The target is a toxin SymE-like domain-containing protein from Comamonadaceae: MNTETVNNTGIRIGHFYKVPRGFEMPFAGRWLKAVGHHAGCINFRAAAGNFLSLGNATAELLAKHADEVRVTSPKSFC

Our starting binder is a nanobody of 113 residues: DVQLQASGGGSVQAGGSLRLSCVASQNILSLPYMGWYRQVPGSQRERVALIGPDVLEIAGSVEGRFTISRDNAKNSIYLQMNNLKPEDSAVYYCRAETRNVYWGQGTQVTVSS

Backbone model:
């Protein structure tokens, strides 16, 4: 499992991030899986397979405020 | 206030392509989230694609077929729709969000088999 953060954002590929409900982007309350990065953006998958790409600044804010899970499913918290 | 003018809808056969355009009445660099939504009668509007200065989202059902883009000089966003399927038939709406939400008028897309 890659433990290094991508572009100093605090995001780790393969980890899940729950967007806080008060977050200023239209994905509040959703789980996002970090799946890759390219040229100053980090790529995520959301429920239903939606593809999401965030610039590094927005991804850094997500990493600071989101719950993070290293495993493949939030059910590991149960 | 922001006015949005959508165009480019129409009728095509399955496998065909269409390009939707949406022109904003002000500089789209000040609009952090713009996007395309679609609605079939009896259903809620669903987000198809979203674009901003550092945000991009594509719905899984259209990934690989639809592409959202923006042209800052023309204050416009576009939705290129390729390999259209009958289930893509809907009214498509342009939306912009700042502190308020603004909608364009709908443009009908009809895909026949």
């Amino acid at each position: 499992m890659n433990t290094e953060t991508v572009n100093n954002t605090g995001i780790r590929i393969g980890h899940f991030y729950k967007v806080p409900r008060g977050f200023e982007m239209p994905f509040a309350g959703r789980w996002l899986k970090a799946v890759g990065h390219h040229a100053g953006c980090i790529n995520f998958r959301a429920a239903a397979g939606n593809f999401l790409s965030l610039g590094n600044a927005t991804a850094e804010l997500l990493a600071k405020h989101a719950d993070e899970v290293r495993v493949t499913s939030p059910k590991s918290f149960c | 206030d922001v006015q949005l003018q959508a165009s480019g809808g129409g009728s095509v056969q399955a496998g065909g392509s269409l390009r939707l355009s949406c022109v904003a009445s002000q500089n789209i660099l000040s609009l952090p989230y713009m996007g395309w939504y679609r609605q079939v009668p009896g259903s809620q509007r669903e987000r198809v694609a979203l674009i901003g200065p550092d945000v991009l989202e594509i719905a899984g059902s259209v990934e690989g077929r639809f592409t959202i883009s923006r042209d800052n000089a023309k204050n416009s966003i576009y939705l290129q729709m390729n390999n259209l399927k009958p289930e893509d038939s809907a009214v498509y709406y342009c939306r912009a969000e700042t502190r308020n939400v603004y909608w364009g008028q709908g443009t009908q897309v009809t895909v026949s088999s």

Let's look at the site. The target offers a strand edge, whose F51, S53 and G55 make backbone hydrogen bonds with I58, L56 and D54 in the binder's CDR2. Beside it, a target loop presents P26 and F27 for side chains to lean on. We number each chain sequentially, without an antibody scheme. All the structures and binding effects here are computed predictions, and they may be mistaken. Each trial alters the best design so far, which we'll call the reference.

We begin with L56N/I58P, at two binder residues that pair with the backbone of target S53 and F51. This variant's predicted affinity sinks far below the reference, and no reliable pose emerges. Proline has no amide hydrogen to donate, so it may break the strand pairing, though we can't separate the two changes.

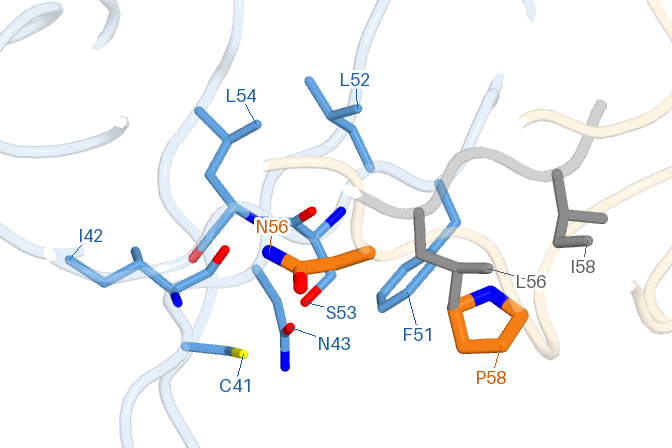
L56N/I58P laid onto the earlier pose near target F51 and S53, with old side chains gray, new ones orange and target residues blue. Only one of the repeated predictions is pictured each time, with dashes for its possible hydrogen bonds; the text counts only contacts that most of the models share.

Next is E57D. The binder's glutamate lies against target F27 and L52, forms a salt bridge with R30 and hydrogen-bonds to N50. Predicted binding is severely impaired, and the binder's placement becomes uncertain. Aspartate keeps the charge but is a carbon shorter, so it probably offers less packing and holds that charge too near the hydrophobic residues.

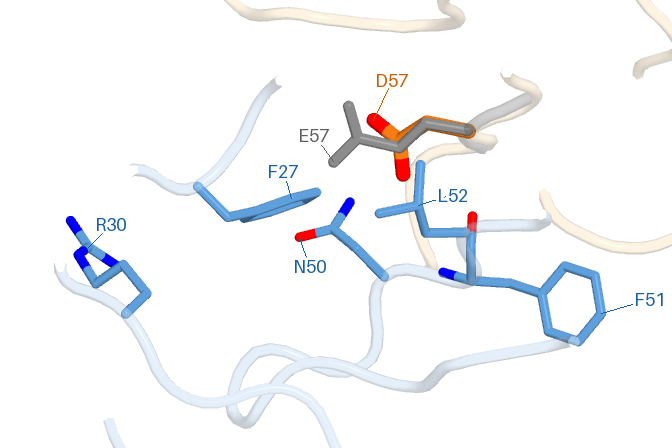
E57D beside target F27, R30, N50 and L52.

Now take Y33D/E57I, changing that same glutamate and a CDR1 tyrosine that rests on target P26. The binder is now expected to bind far less readily. We have no dependable structure to inspect. A charge near P26 or a beta-branched residue at 57 could each fit poorly.

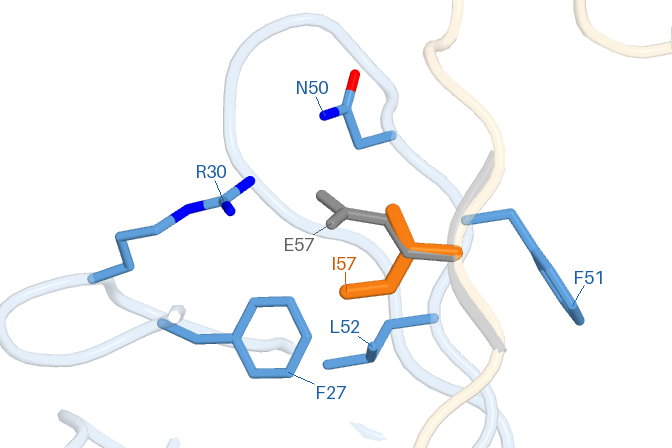
E57I overlaid on the earlier pose, near target F27, R30 and L52.

Trial four is L31I/V55G/L56T. Binder L31 has no steady contact, V55 sits against target F27 and L54, and L56 pairs with S53. With these in place, modelled binding is much weaker than for the reference, with no settled pose. Glycine is a plausible suspect, since it removes packing and loosens the backbone, but it isn't tested alone.

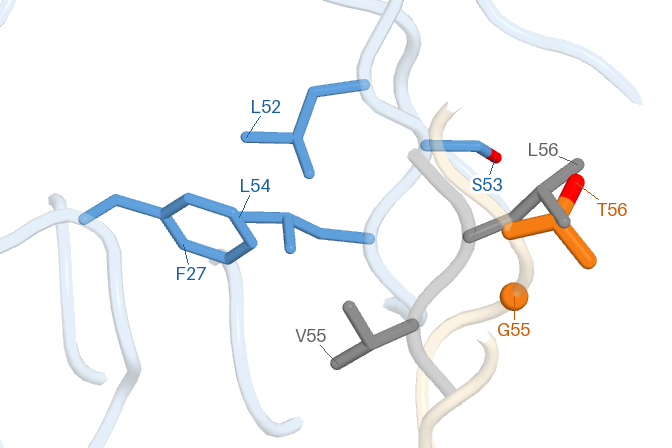
V55G/L56T on the earlier pose, with target F27, S53 and L54.

In Y33N/P53S/L56T, we change the tyrosine on target P26, a binder proline with no lasting contact, and the leucine paired with target S53. Predicted affinity stays about level, so we keep the reference. T56 retains the backbone bond. Binder positions 33 and 50 let go of P26 while E57 picks it up, which may compensate.

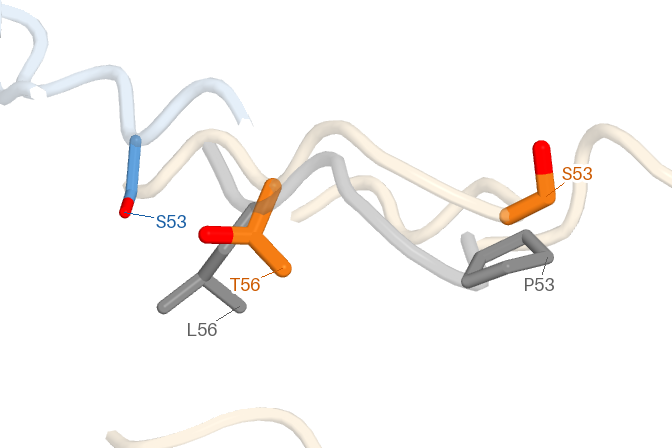
L56T and P53S, shown with the target's S53.

Then comes D54P/L56I/E57D. Binder D54 bonds to target G55 and T58, L56 pairs with S53, and E57 reaches F27, R30, N50 and L52. Computed binding is heavily impaired, and no trustworthy pose remains. E57D already does that by itself, so we learn little about its companions.

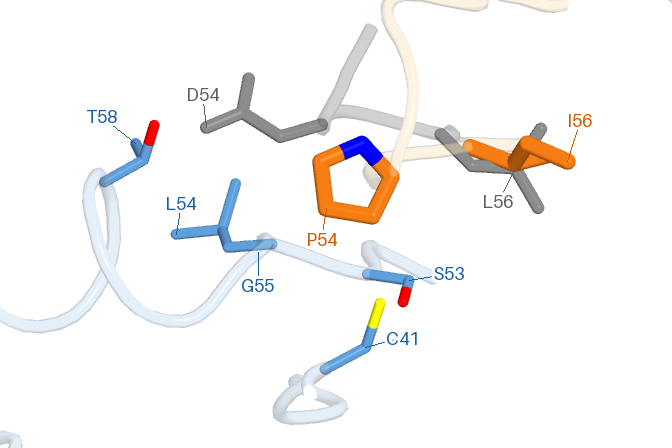
D54P/L56I superimposed on the earlier pose, by target S53, G55 and T58.

What about V55W/L56V? The valine we replace touches target F27 and L54, and the leucine pairs with S53. The binder is now predicted to bind more readily, and this becomes the reference. W55 spreads across target M25, P26 and L54, while V56 keeps the backbone bond. P26 also trades binder Y33 for E57. The broad indole probably helps by bridging loop and strand, although the two changes arrive together.

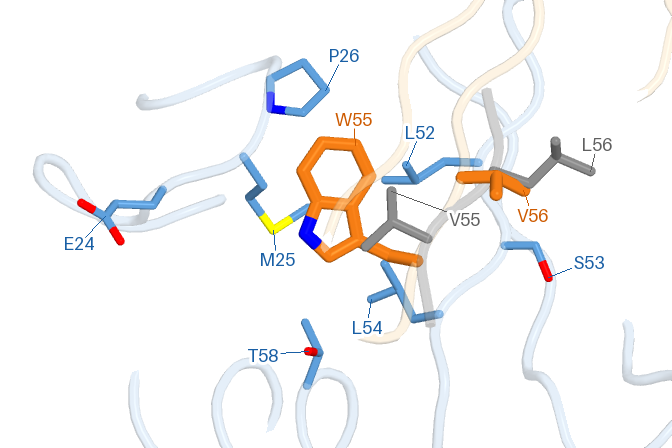
V55W/L56V among target M25, P26, S53 and L54.

From there we try E57F. In this reference the glutamate touches target P26, F27 and L52 and hydrogen-bonds to N50, but no longer shows its salt bridge to R30. With phenylalanine in place, predicted binding is stronger, and we carry it forward. The ring lies against F27 and N50, and binder I58 gains packing with target F51. An aromatic ring seems to suit this largely nonpolar patch better than an unpaired charge.

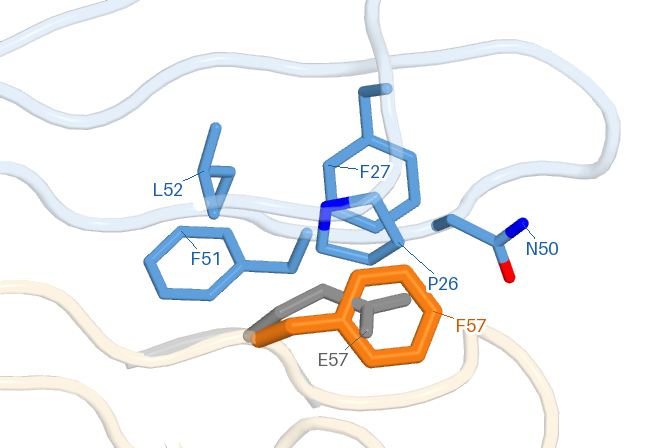
E57F with target F27, N50, F51 and L52.

Trial nine is D54I/V56M. Binder D54 pairs with and leans on target G55, and hydrogen-bonds to both the backbone and side chain of T58. V56 pairs with S53. Computed affinity falls far below the reference, without a credible pose. Isoleucine's side chain can't hydrogen-bond to T58, which is a likely cost, though methionine may contribute.

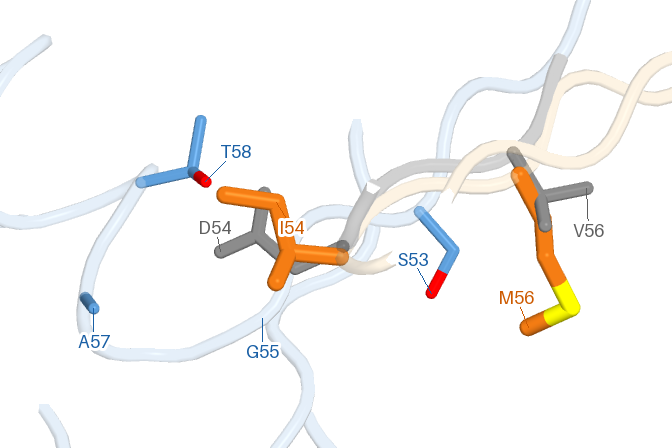
D54I/V56M near target S53, G55 and T58.

Now we make D54E alone, lengthening the acid that meets target G55 and T58. Predicted binding is greatly impaired. The hydrogen bonds survive, but the packing against G55 goes, and binder P32 and L50 come away from target E24 and P26. Aspartate is well shaped to cap the start of a helix, where T58 sits. Keeping those bonds with a longer side chain may push the binder out of place.

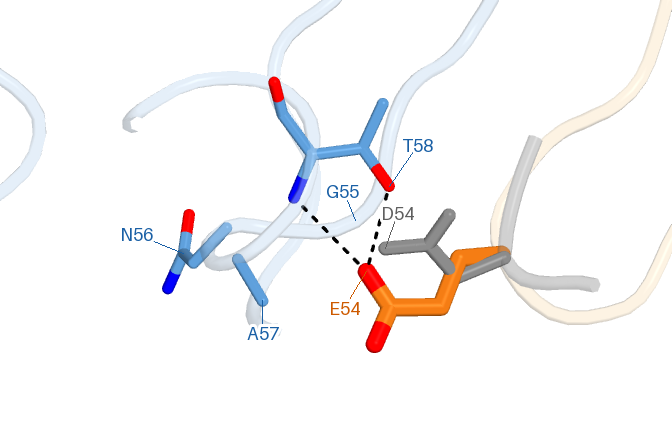
D54E alongside target G55, N56, A57 and T58.

With P32E/D54N/V56P, we alter the proline touching target E24, the aspartate at G55 and T58, and the valine paired with S53. The binder is expected to bind much less readily, and it can't be placed with confidence. All three are suspects: E32 could repel E24, N54 gives up the charge at the helix, and P56 could disrupt the strand.

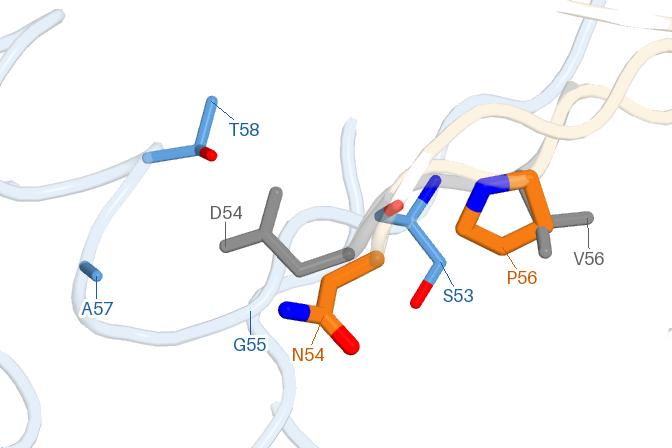
D54N/V56P set onto the earlier pose, beside target S53, G55 and T58.

Let's turn to Y33L. In the current reference, this binder tyrosine again rests on target P26. With leucine in place, modelled binding is weaker. L33 makes no steady contact, and binder P32 and L50 lose their hold on target E24 and P26. It's tempting to blame the lost packing, but that is only an inference.

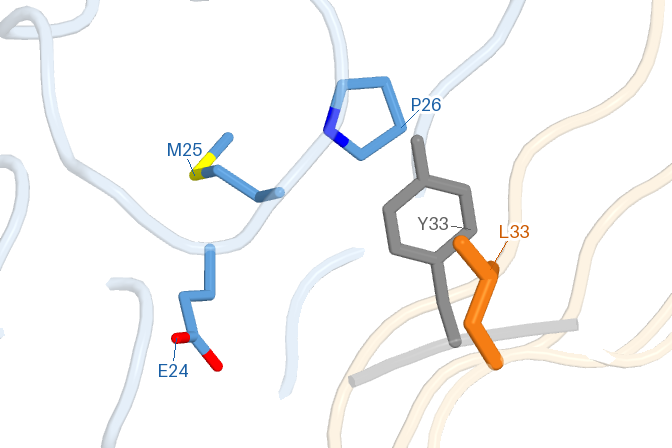
Y33L by target E24, M25 and P26.

Y33P replaces the same tyrosine on target P26. This variant's predicted affinity stays roughly level with the reference, which we retain. Yet proline loses exactly the contacts that leucine loses. So the contacts don't explain the difference between them, and the tyrosine's packing appears dispensable.

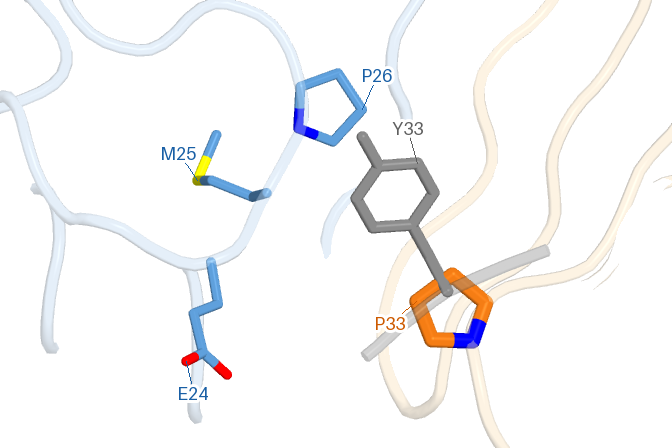
Y33P by target E24, M25 and P26.

Next we have L50E/D54R/F57Y. Binder L50 touches target P26, D54 holds G55 and T58, and F57 lies on F27 and N50. Computed binding is sharply impaired. E50 only grazes P26, and R54 keeps just the backbone bond to G55. Y57 retains its packing and adds a hydrogen bond to N50, while binder Y33 gains one to the backbone of target M25. The losses at 50 and 54 plausibly outweigh those additions.

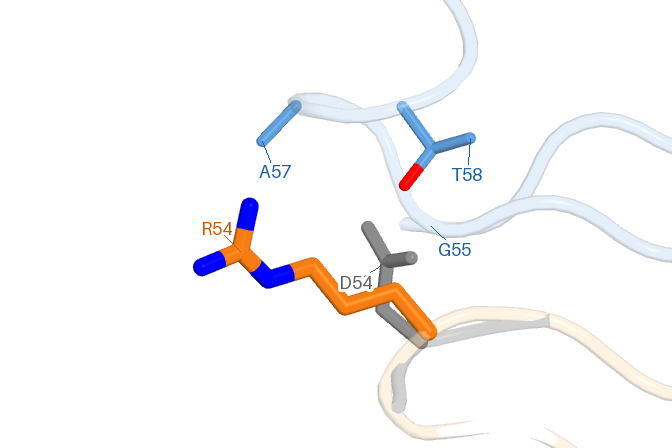
D54R with target G55, A57 and T58.

Trial fifteen, P32K/F57E, changes the proline against target E24 and the ring against F27 and N50. The binder is now predicted to bind less readily. K32 finds no steady partner. E57 touches F27, N50 and L52 and hydrogen-bonds to N50. Binder V56 gains packing with target S53, but I58 loses its packing with F51. That mirrors E57F, so removing the ring probably explains at least part of the drop.

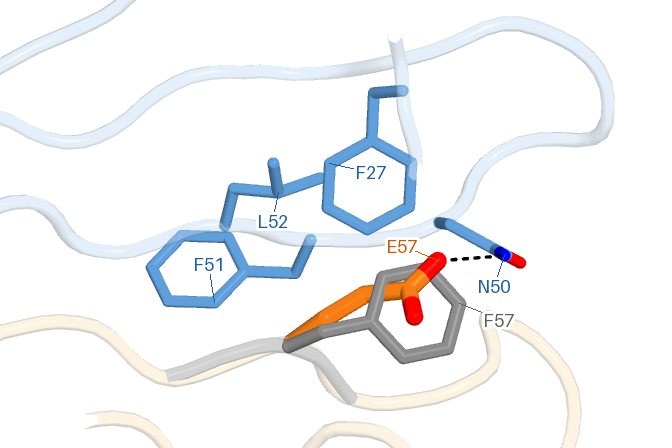
F57E among target F27, N50, F51 and L52.

Now consider P32D/D54V/W55A. Binder P32 touches target E24, D54 holds G55 and T58, and W55 covers M25, P26 and L54 while hydrogen-bonding to the E24 backbone. With these changes, predicted binding is far weaker, and no clear pose is found. Giving up both the polar side chain at the helix and the large indole is probably too much, though we can't apportion the damage.

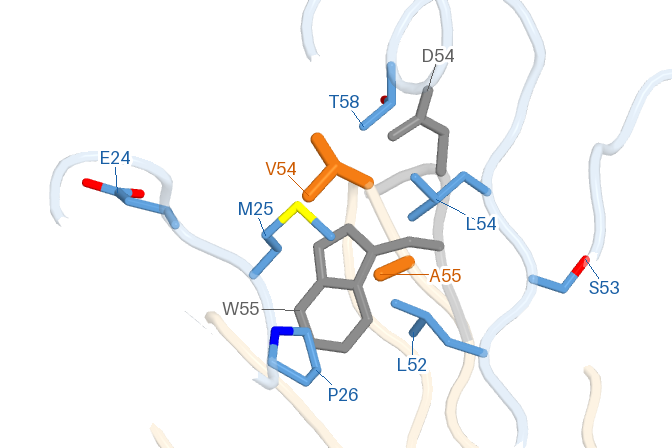
W55A and D54V near target M25, P26, L54 and T58.

In Y33L/F57L/I58S, the old binder residues touch target P26, then F27 and N50, then F51, where I58 both pairs and packs. Modelled affinity drops far below the reference, leaving the pose unresolved. Y33L is already unfavorable alone, and the smaller side chains at 57 and 58 likely remove further hydrophobic contact.

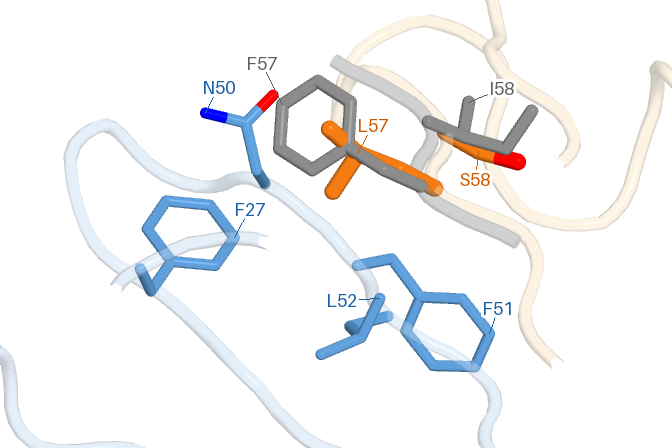
F57L/I58S beside target F27, N50 and F51.

Then we try S30T/P32R/T98S. Of these binder residues only P32 has a steady contact, with target E24; S30 sits in CDR1 and T98 in CDR3. Predicted binding is improved, and this becomes the reference. R32 just brushes target F23 and E24, T30 and S98 make no lasting contact, and F57 adds packing with target L52. Arginine may be loosely attracted to E24, but no salt bridge appears, and the contacts don't clearly explain the gain.

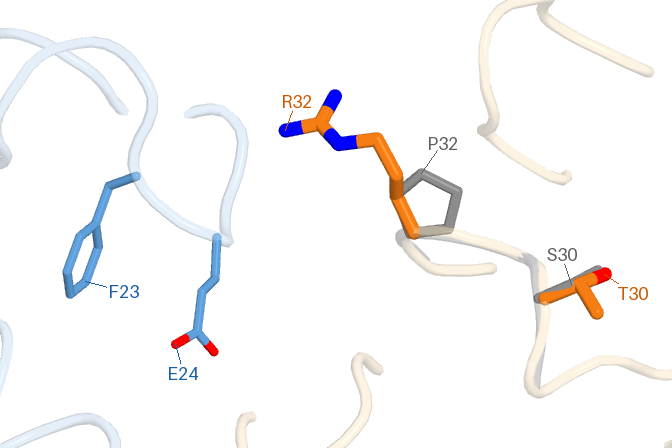
P32R and S30T, shown with target F23 and E24.

Next is Y33L/W55S/I58G. Binder Y33 rests on target P26, W55 spans M25, P26 and L54, and I58 pairs and packs with F51. The binder is now expected to bind far less readily, with no convincing pose. Stripping hydrophobic side chains from both loop and strand contacts is the likely cause, though no single change is isolated.

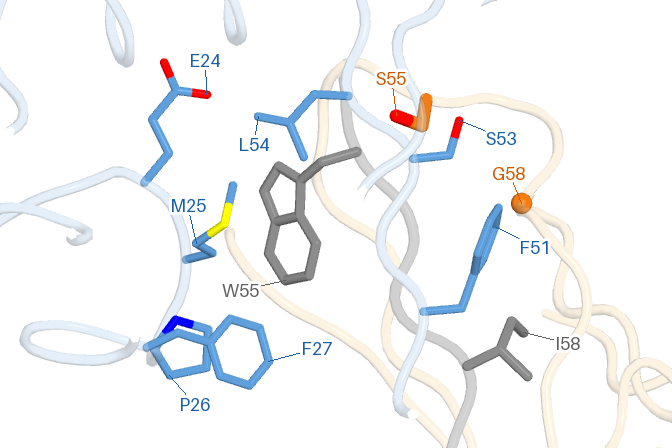
W55S/I58G placed on the earlier pose, with target M25, P26, F51 and L54.

So the best design overall comes from trial eighteen. It carries S30T/P32R/V55W/L56V/E57F/T98S, has a confidently modelled interface, and is predicted to bind far better than the start.

Here is its sequence: DVQLQASGGGSVQAGGSLRLSCVASQNILTLRYMGWYRQVPGSQRERVALIGPDWVFIAGSVEGRFTISRDNAKNSIYLQMNNLKPEDSAVYYCRAESRNVYWGQGTQVTVSS

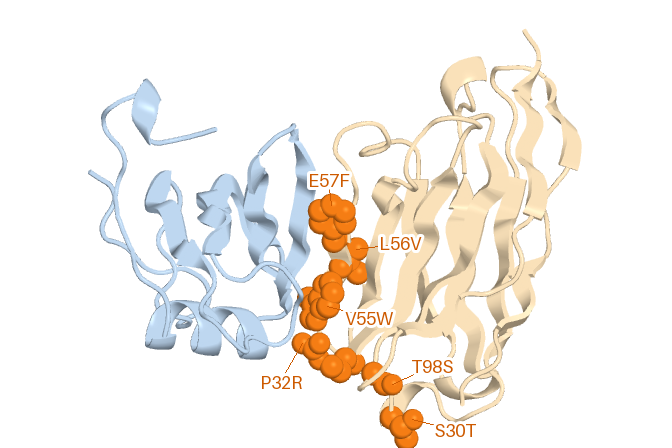
The whole final complex, with the target pale blue, the binder pale orange and side chains that differ from the start as orange spheres.

What does this target want from a binder? The predictions favor a CDR2 strand whose positions 54, 56 and 58 pair with the backbone of target G55, S53 and F51. At binder position 54 they favor aspartate, bonded to target T58; even glutamate is a poor substitute. Position 56 works mainly through its backbone, and leucine, threonine and valine each appear in designs that hold up.

Along that strand, they favor large hydrophobic side chains: tryptophan at 55 over target M25, P26 and L54, phenylalanine at 57 against F27, N50 and L52, and isoleucine at 58 on F51. Around this core, binder Y33 and L50 touch target P26, while framework R47, G60 and E63, which we never vary, meet target F27, N50 and R45 respectively.

The predictions argue against replacing D54, against an acid at 57, especially aspartate, and against leucine at 33. They also disfavor proline in the pairing strand and small residues at 55 or 58, although those two lessons rest only on combined changes.